The target is a plasmid stabilization protein from Cytophagales, and the chain shown may be only one domain of it. The binder is a 65-residue minibinder. Structures and binding outcomes alike were produced by computational prediction; nothing here was measured.

Target sequence: MKIQSHGSFERDLKKLPDAVLDEIEKIYVAIEEAQSLNDLTYSVRKMEGNKKLKAFRLRLGENSDYRIGFYLEGDTVVLSRILNRKDIYKKFPPKK

Starting binder sequence: NAFDDVVEYLLKLTGKKRIDDATEEELDKYADEIMREMVKRGYPASNVDVVFLLLEERRERVAAQ

Here is the predicted structure of the unmutated complex.
């Protein structure tokens, strides 16, 4: 799939443990090679609350405390946030 | 995949054997040439931009050792 990122994702990356960054590199490759979200072996949950926004939350690896918040725009994955479970619940998707 | 191809091409351009031996300055120096080659190979430019983002973050952590 095509991949884009928001500046918020870049800022979040700077705060991560090194092991989490290594996991994100693997997830990037998995998303690039996937034909759809169904091809991913990671746990992906669709976020409800806005009919026009296709927002999702991906759990990094088994037992990871980290989540990627992203949008699906057509066949493009737009990476928005990478935060721990507690923070992603509060901050993604952003409130209007 | 674009991540592995960018790494391989960067190592070719720098003469380094391992990604952690390449510097942030070397990545910045070759970024435009790498982008042109990856787009030529058929990768979307935005995918390659995200690879640069990940590699830049990796470089900062290696430098902090």
């Amino acid at each position: 799939m095509k991949i884009q990122s928001h500046g918020s994702f870049e800022r979040d990356l700077k705060k991560l443990p090194d092991a989490v960054l290594d996991e994100i590199e693997k997830i990037y490759v998995a998303i690039e090679e996937a034909q759809s979200l169904n091809d991913l072996t990671y746990s992906v949950r669709k976020m409800e609350g806005n009919k026009k926004l296709k927002a999702f939350r991906l759990r990094l690896g088994e037992n990871s405390d980290y989540r990627i918040g992203f949008y699906l725009e057509g066949d493009t994955v737009v990476l928005s946030r990478i935060l721990n479970r507690k923070d992603i619940y509060k901050k993604f998707p952003p409130k209007k | 995949n674009a991540f592995d191809d960018v790494v391989e091409y960067l190592l070719k351009l720098t003469g380094k054997k391992r990604i952690d031996d390449a510097t942030e300055e070397e990545l910045d120096k070759y970024a435009d040439e790498i982008m042109r080659e990856m787009v030529k190979r058929g990768y979307p430019a935005s995918n390659v931009d995200v690879v640069f983002l990940l590699l830049e973050e990796r470089r900062e952590r290696v430098a902090a050792q």

The site combined two target helices with an edge of strand. The helices offered greasy side chains (L13, L21, I24, Y28, V29) among acids (E10, D18, E25, E32, E33) and lysines (K14, K15). M1, K2, I3 and Q4 lay alongside. In the starting model, the binder's N-terminus and first helix lay near target E25, Y28, V29 and E32, while its third helix, from about S46 to R61, covered much of the rest.

Each step below was compared with the running best, which changed only where stated.

### Step 1: E60R

E60R appeared beneficial to binding in the prediction, and it was carried forward. Binder residue 60 sits late in helix 3. As glutamate it formed a salt bridge with target K14; as arginine it made only marginal contact with that lysine. Binder E57 also lost its salt bridge to K14, while N1 gained packing against target E33. These contacts do not explain the gain, since a favorable charge pair was given up.

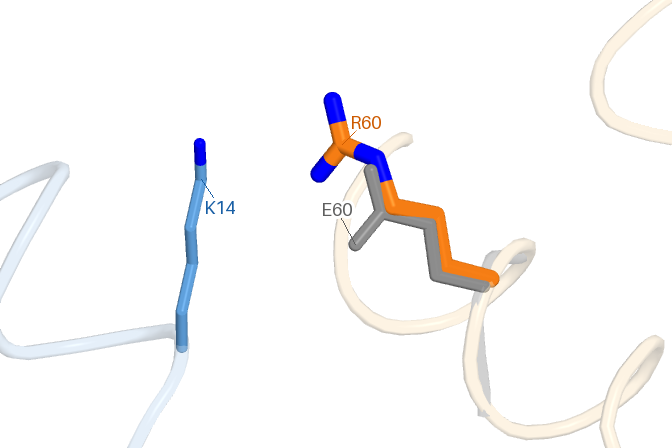
Binder E60R beside target K14, with the old side chain in gray, the new one in orange and the target residue in blue. Each close-up shows one of several predicted models, with close polar atoms joined by dashes; the discussion ignores those that don't recur across predictions.

### Step 2: E57R

With E57R applied, binding to the target was presumably much reduced, so the running best stayed as it was. Binder E57, in helix 3, had packed on target L13, K14 and L21. R57 kept L21, hydrogen-bonded to the backbone of L16 and formed a salt bridge with D18, but the whole pose shifted. A likely reason is that a positive charge suited the surroundings of K14 less well than an acid.

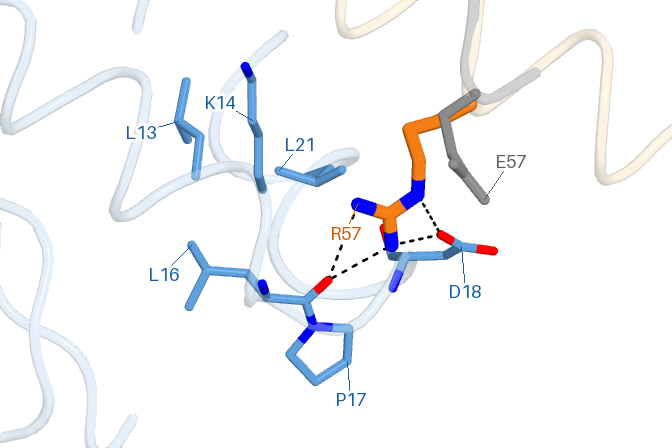
Binder E57R near target L13, K14, L16, P17, D18 and L21, with the old binder laid onto the new pose.

### Step 3: N47K

Variant N47K was annotated as strongly affinity-lowering, by prediction, and was not kept. Binder N47, near the start of helix 3, used its side chain to hydrogen-bond to the backbone of target M1 and I3. It also packed on K2 and I3, and its own backbone bonded to Y28. The model gave no reliable placement for K47, so its new contacts cannot be read. Lysine's extra length and charge may have been hard to fit here.

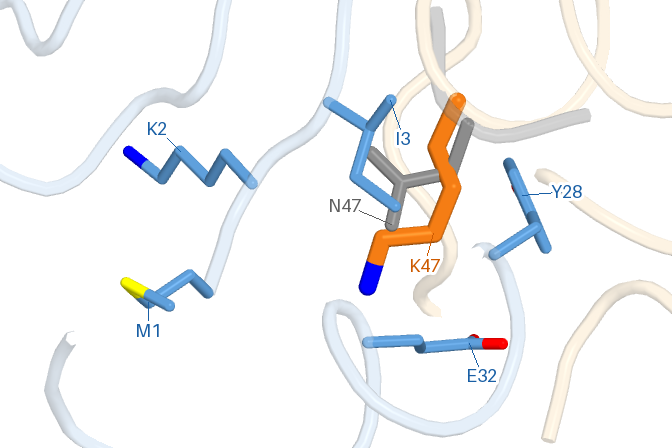
Binder N47K with target M1, K2, I3, Y28 and E32.

### Step 4: F3L + R60P

F3L + R60P was examined next, and the predicted call was a sharp reduction in binding; neither edit was kept. Binder F3, in helix 1, had packed on target E25, Y28 and V29, whereas R60 had scarcely met K14. No trustworthy pose emerged for the pair. Proline commonly disrupts helices, which may have mattered at position 60, but the smaller side chain at position 3 could also have contributed. The step does not separate them.

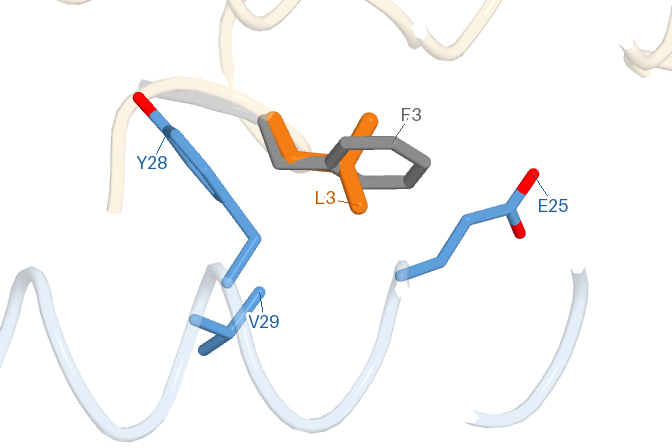
Binder F3L near target E25, Y28 and V29, with the variant laid onto the earlier pose.

### Step 5: D4Y + E56R

D4Y + E56R was logged with predicted affinity for the target improved, and both edits joined the running best. Binder D4, in helix 1, had no steady target contact; Y4 packed on target V29. Position 56, in helix 3, touched nothing steadily before or after. Elsewhere, N1 lost its packing on E33, and R60 came near the like-charged K14. The aromatic contact may have helped, but the edits were never tested apart.

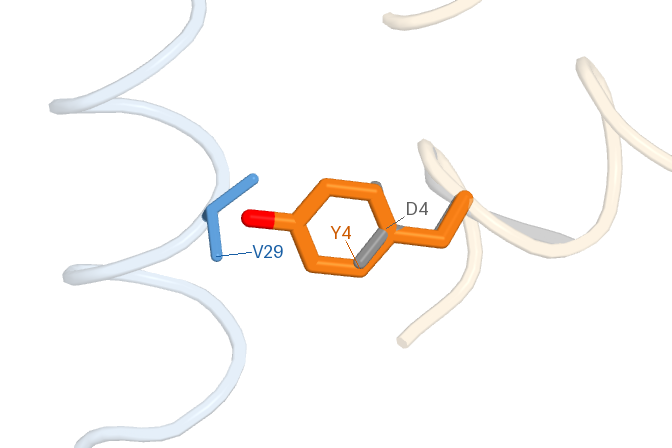
Binder D4Y with target V29.

### Step 6: N47K + Q65K

With N47K + Q65K swapped in, the binder was predicted to end up far weaker, and the running best was retained. K47 kept its backbone hydrogen bond to target Y28 and gained a salt bridge with E32, but lost the bonds to M1 and I3. At the C-terminus, K65 formed a salt bridge with D18. Y43 and P44 also lost their packing on E32 and K2. Presumably the new charge pairs did not repay the lost contacts.

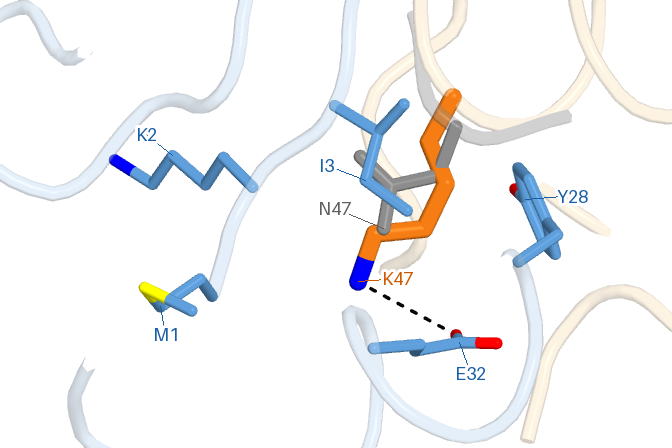
Binder N47K with target M1, K2, I3, Y28 and E32.

### Step 7: N1E + Y43F

N1E + Y43F appeared strongly detrimental to binding, as modelled, and was set aside. Binder N1 had hydrogen-bonded to the backbone of target V29 and packed on V29 and E32. E1 kept that packing but lost the bond and sat close to E33, where like charges probably repelled. In the loop before helix 3, Y43 had packed on E32, and F43 hardly reached it. The shares of the two edits are unknown.

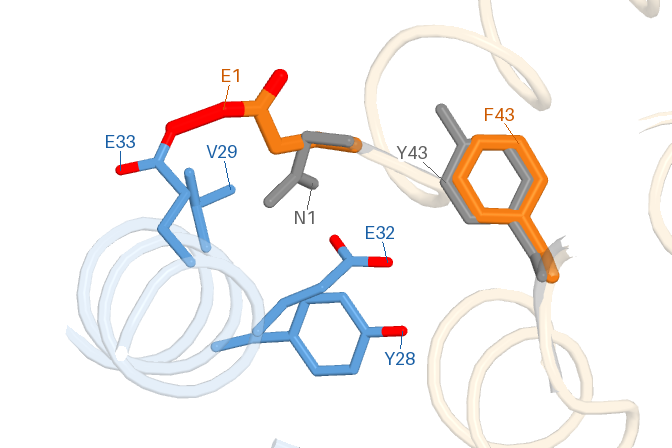
Binder N1E and Y43F with target Y28, V29, E32 and E33.

### Step 8: F3Y + R61L

With F3Y + R61L applied, binding to the target was presumably reduced, and the running best did not change. Y3 kept the packing of F3 on target E25, Y28 and V29 and added a hydrogen bond to E25. Late in helix 3, R61 had bonded to the backbone of L13 and L16 and paired with D18; L61 kept only packing, on D18 and L21. The polar losses lay at position 61, which may account for the drop, though the edits came together.

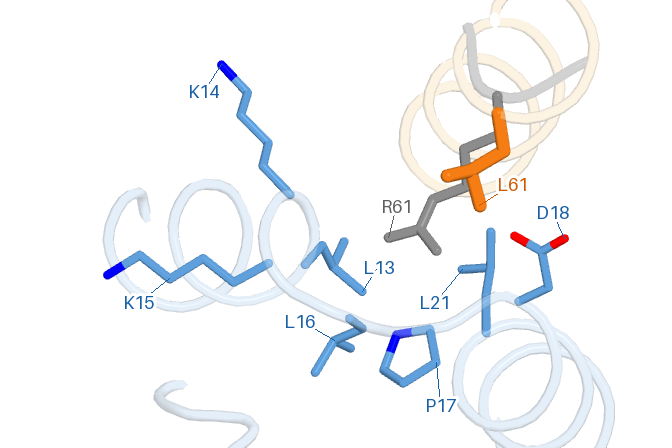
Binder R61L with target L13, K14, K15, L16, P17, D18 and L21.

### Step 9: L53N + R58M

Variant L53N + R58M was annotated as strongly affinity-lowering, again by prediction, and was dropped. Both positions are in helix 3. L53 had packed on target E10 and L13, while N53 turned to E25. R58 had formed salt bridges with D22 and E25, whereas M58 packed on L13. The pose itself was different. The pair removed both a greasy contact and a positive charge facing acids, and either loss may have hurt.

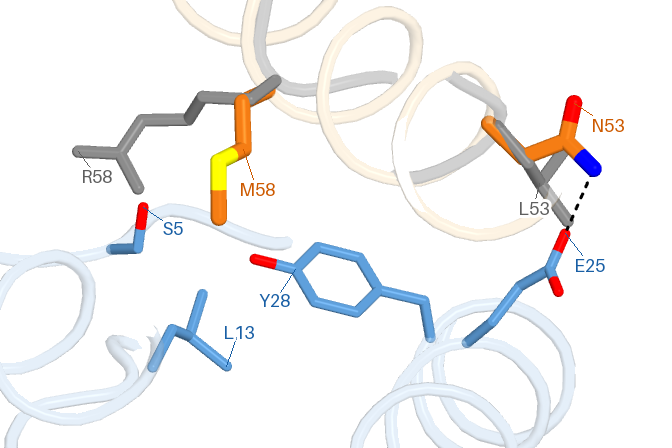
Binder L53N and R58M near target S5, L13, E25 and Y28, with the old binder laid onto the new pose.

### Step 10: P44D + E57L

P44D + E57L was the next pair examined, and the predicted call was a large loss of binding; the running best stood. D44, in the loop before helix 3, still packed on target K2, as P44 had. L57 packed on L13 and K14, where E57 had packed on K14 and L21. Y43, L54 and R58 each lost a contact, though R61 gained some. Removing the acid beside K14 may have cost binding, but this pair cannot prove it.

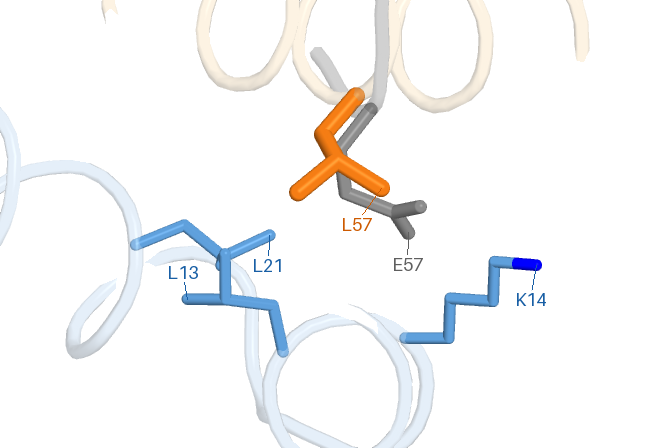
Binder E57L with target L13, K14 and L21.

### Step 11: N47Y + E57M

N47Y + E57M was logged with predicted affinity for the target much worsened, and it was not adopted. N47 had been bonding to target M1, I3 and Y28, and E57 had been packing on K14 and L21. Neither replacement could be placed dependably. Tyrosine is much bulkier than asparagine, and methionine carries no charge for K14, so both edits are plausible contributors.

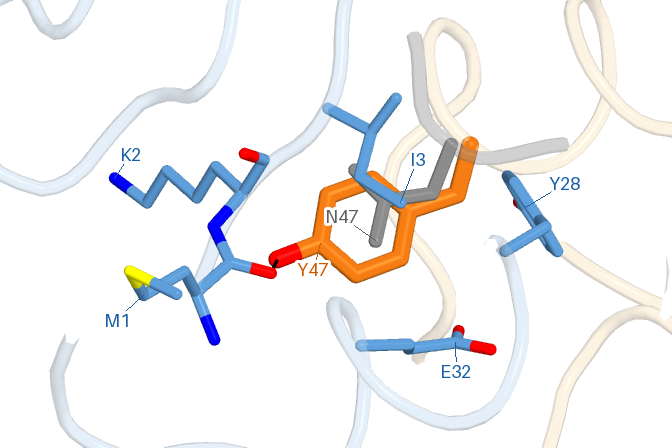
Binder N47Y with target M1, K2, I3, Y28 and E32.

### Step 12: D49E

With D49E swapped in, the binder was predicted to bind much like the running best, which was left unchanged. Position 49, in helix 3, had no steady target contact with either side chain. The edit kept the negative charge and added only a little length, consistent with the flat result.

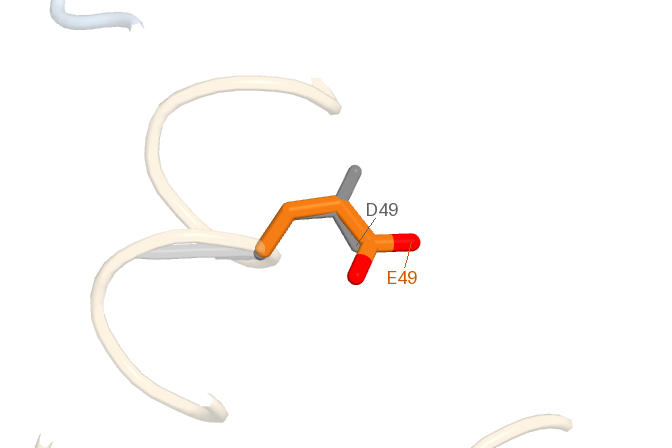
Binder D49E, with no target residue close enough to be drawn.

### Step 13: D32S + R59L

D32S + R59L appeared beneficial to binding in the prediction, and both edits were carried forward. Position 32 is in helix 2 and position 59 in helix 3; neither touched the target steadily before or after. The only listed changes were losses: L54 no longer packed on target E25, and R58 no longer paired with D22. The contacts therefore do not explain the gain, nor show which edit mattered.

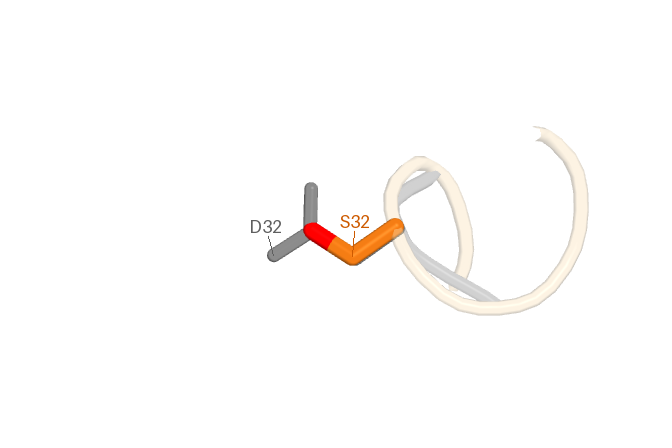
Binder D32S, with no target residue close enough to be drawn.

### Step 14: A2R

With A2R applied, binding to the target was presumably much reduced, so the edit was discarded. At the start of helix 1, A2 bonded through its backbone to target E32. R2 kept that bond and added packing and a salt bridge with E32. Meanwhile N1 lost its bond to V29 and its packing on E32, and F3 lost V29. The larger side chain may have disturbed its neighbors at greater cost than its charge pair repaid.

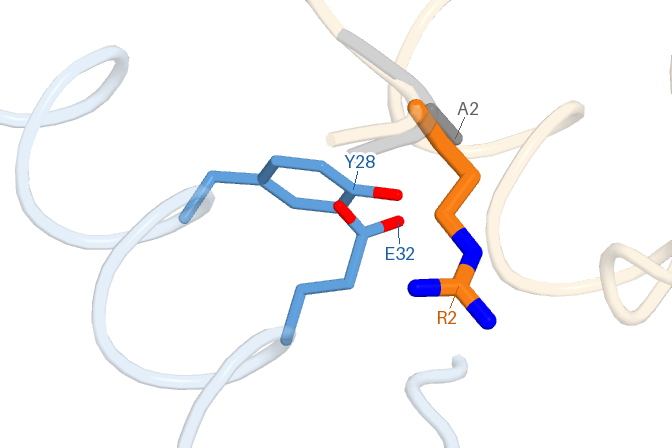
Binder A2R with target Y28 and E32.

### Step 15: S46T + L53V

Variant S46T + L53V was annotated as affinity-preserving, by prediction, and the running best was kept. T46, in helix 3, retained the side-chain bond to the backbone of target I3 and also packed on Q4. V53 still packed on E10 but no longer on L13. Both replacements resembled the originals in character, which probably limited the effect.

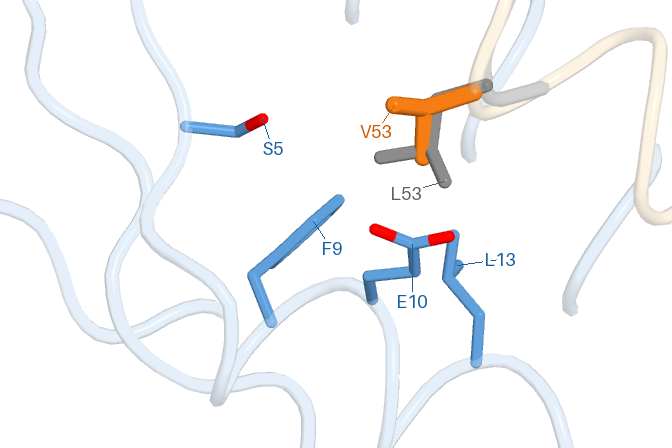
Binder L53V with target S5, F9, E10 and L13.

### Step 16: R58Q

R58Q was examined alone, and the predicted call was reduced binding; R58 stayed. This helix 3 arginine had formed a salt bridge with target E25, while Q58 only grazed L21 and E25. N1 and F3 also lost contacts with V29 and E32. Glutamine is polar but uncharged, so losing the charge pair probably contributed.

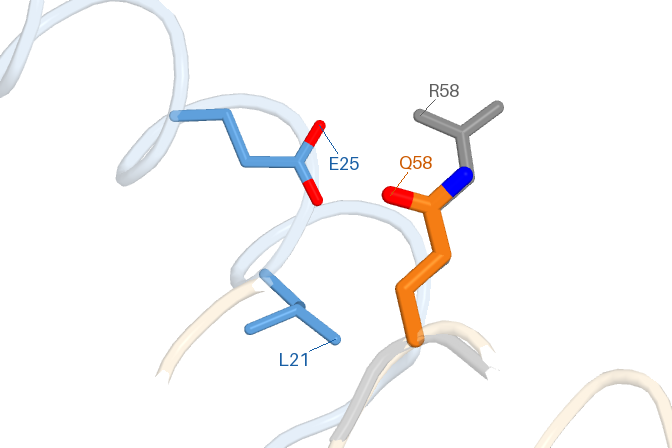
Binder R58Q with target L21 and E25.

### Step 17: R61K

R61K was logged with predicted affinity for the target maintained, and R61 was kept. K61 still bonded to the backbone of target L16 and packed on D18 and L21, though it lost the bond to L13 and the listed salt bridge with D18. Retaining a long, positive side chain probably preserved enough of the role.

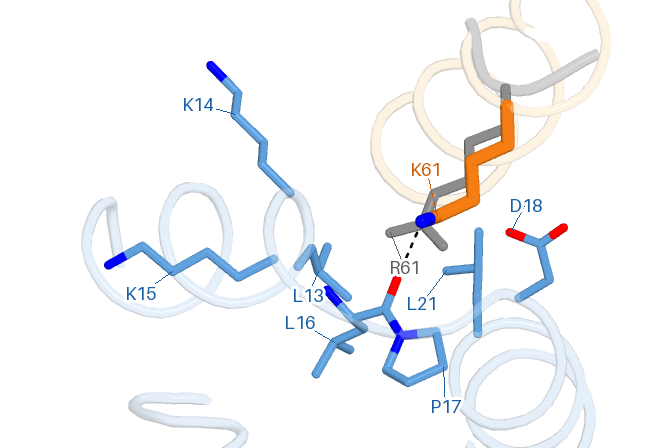
Binder R61K with target L13, K14, K15, L16, P17, D18 and L21.

### The overall best

The best design was the one reached at step 13, carrying E60R, D4Y, E56R, D32S and R59L. Its predicted binding was far better than that of the start.

Final binder sequence: NAFYDVVEYLLKLTGKKRIDDATEEELDKYASEIMREMVKRGYPASNVDVVFLLLRERLRRVAAQ

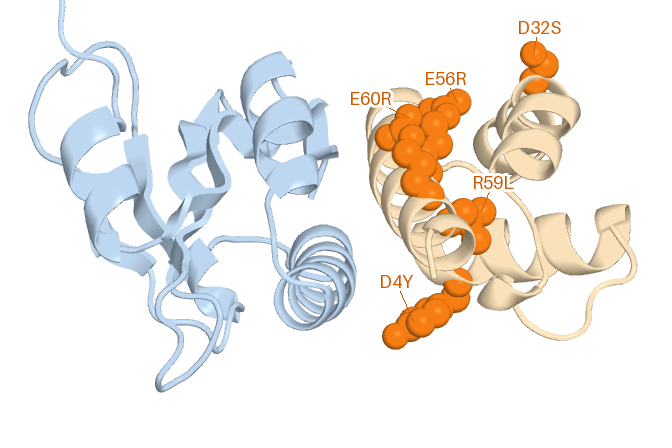
The whole final complex, with the target in pale blue, the binder in pale orange and the side chains that differ from the start as orange spheres.

### What this target wants from a binder

The predictions favor keeping asparagine at binder position 47, where a compact polar side chain reaches the backbone of target M1 and I3. Lysine failed there even alone, and tyrosine failed in a pair. They also favor glutamate at 57, near K14: arginine alone was much worse, and leucine and methionine fared badly in pairs.

Facing the target's acids, position 58 favored arginine over glutamine. Position 61 accepted arginine or lysine, while leucine there came with a loss in a pair. Positive charge was not a general remedy, however: A2R did badly despite pairing with E32, so a small residue looks safer at position 2.

Greasy contacts line the rest of the interface. F3 packs on E25, Y28 and V29, and its replacements were tested only in pairs. At 53, valine was tolerated alongside S46T, whereas asparagine belonged to a failing pair. V50, V51 and L54 also pack on the target but were never varied.

The predictions advise against proline within helix 3 and added acid near E33, though both warnings rest on paired edits. Arginine at 60 was favored on its own, for reasons the contacts leave open. The gains from D4Y + E56R and D32S + R59L belong to the pairs, and three of those four positions had no steady target contact, so residues away from the interface also deserve testing.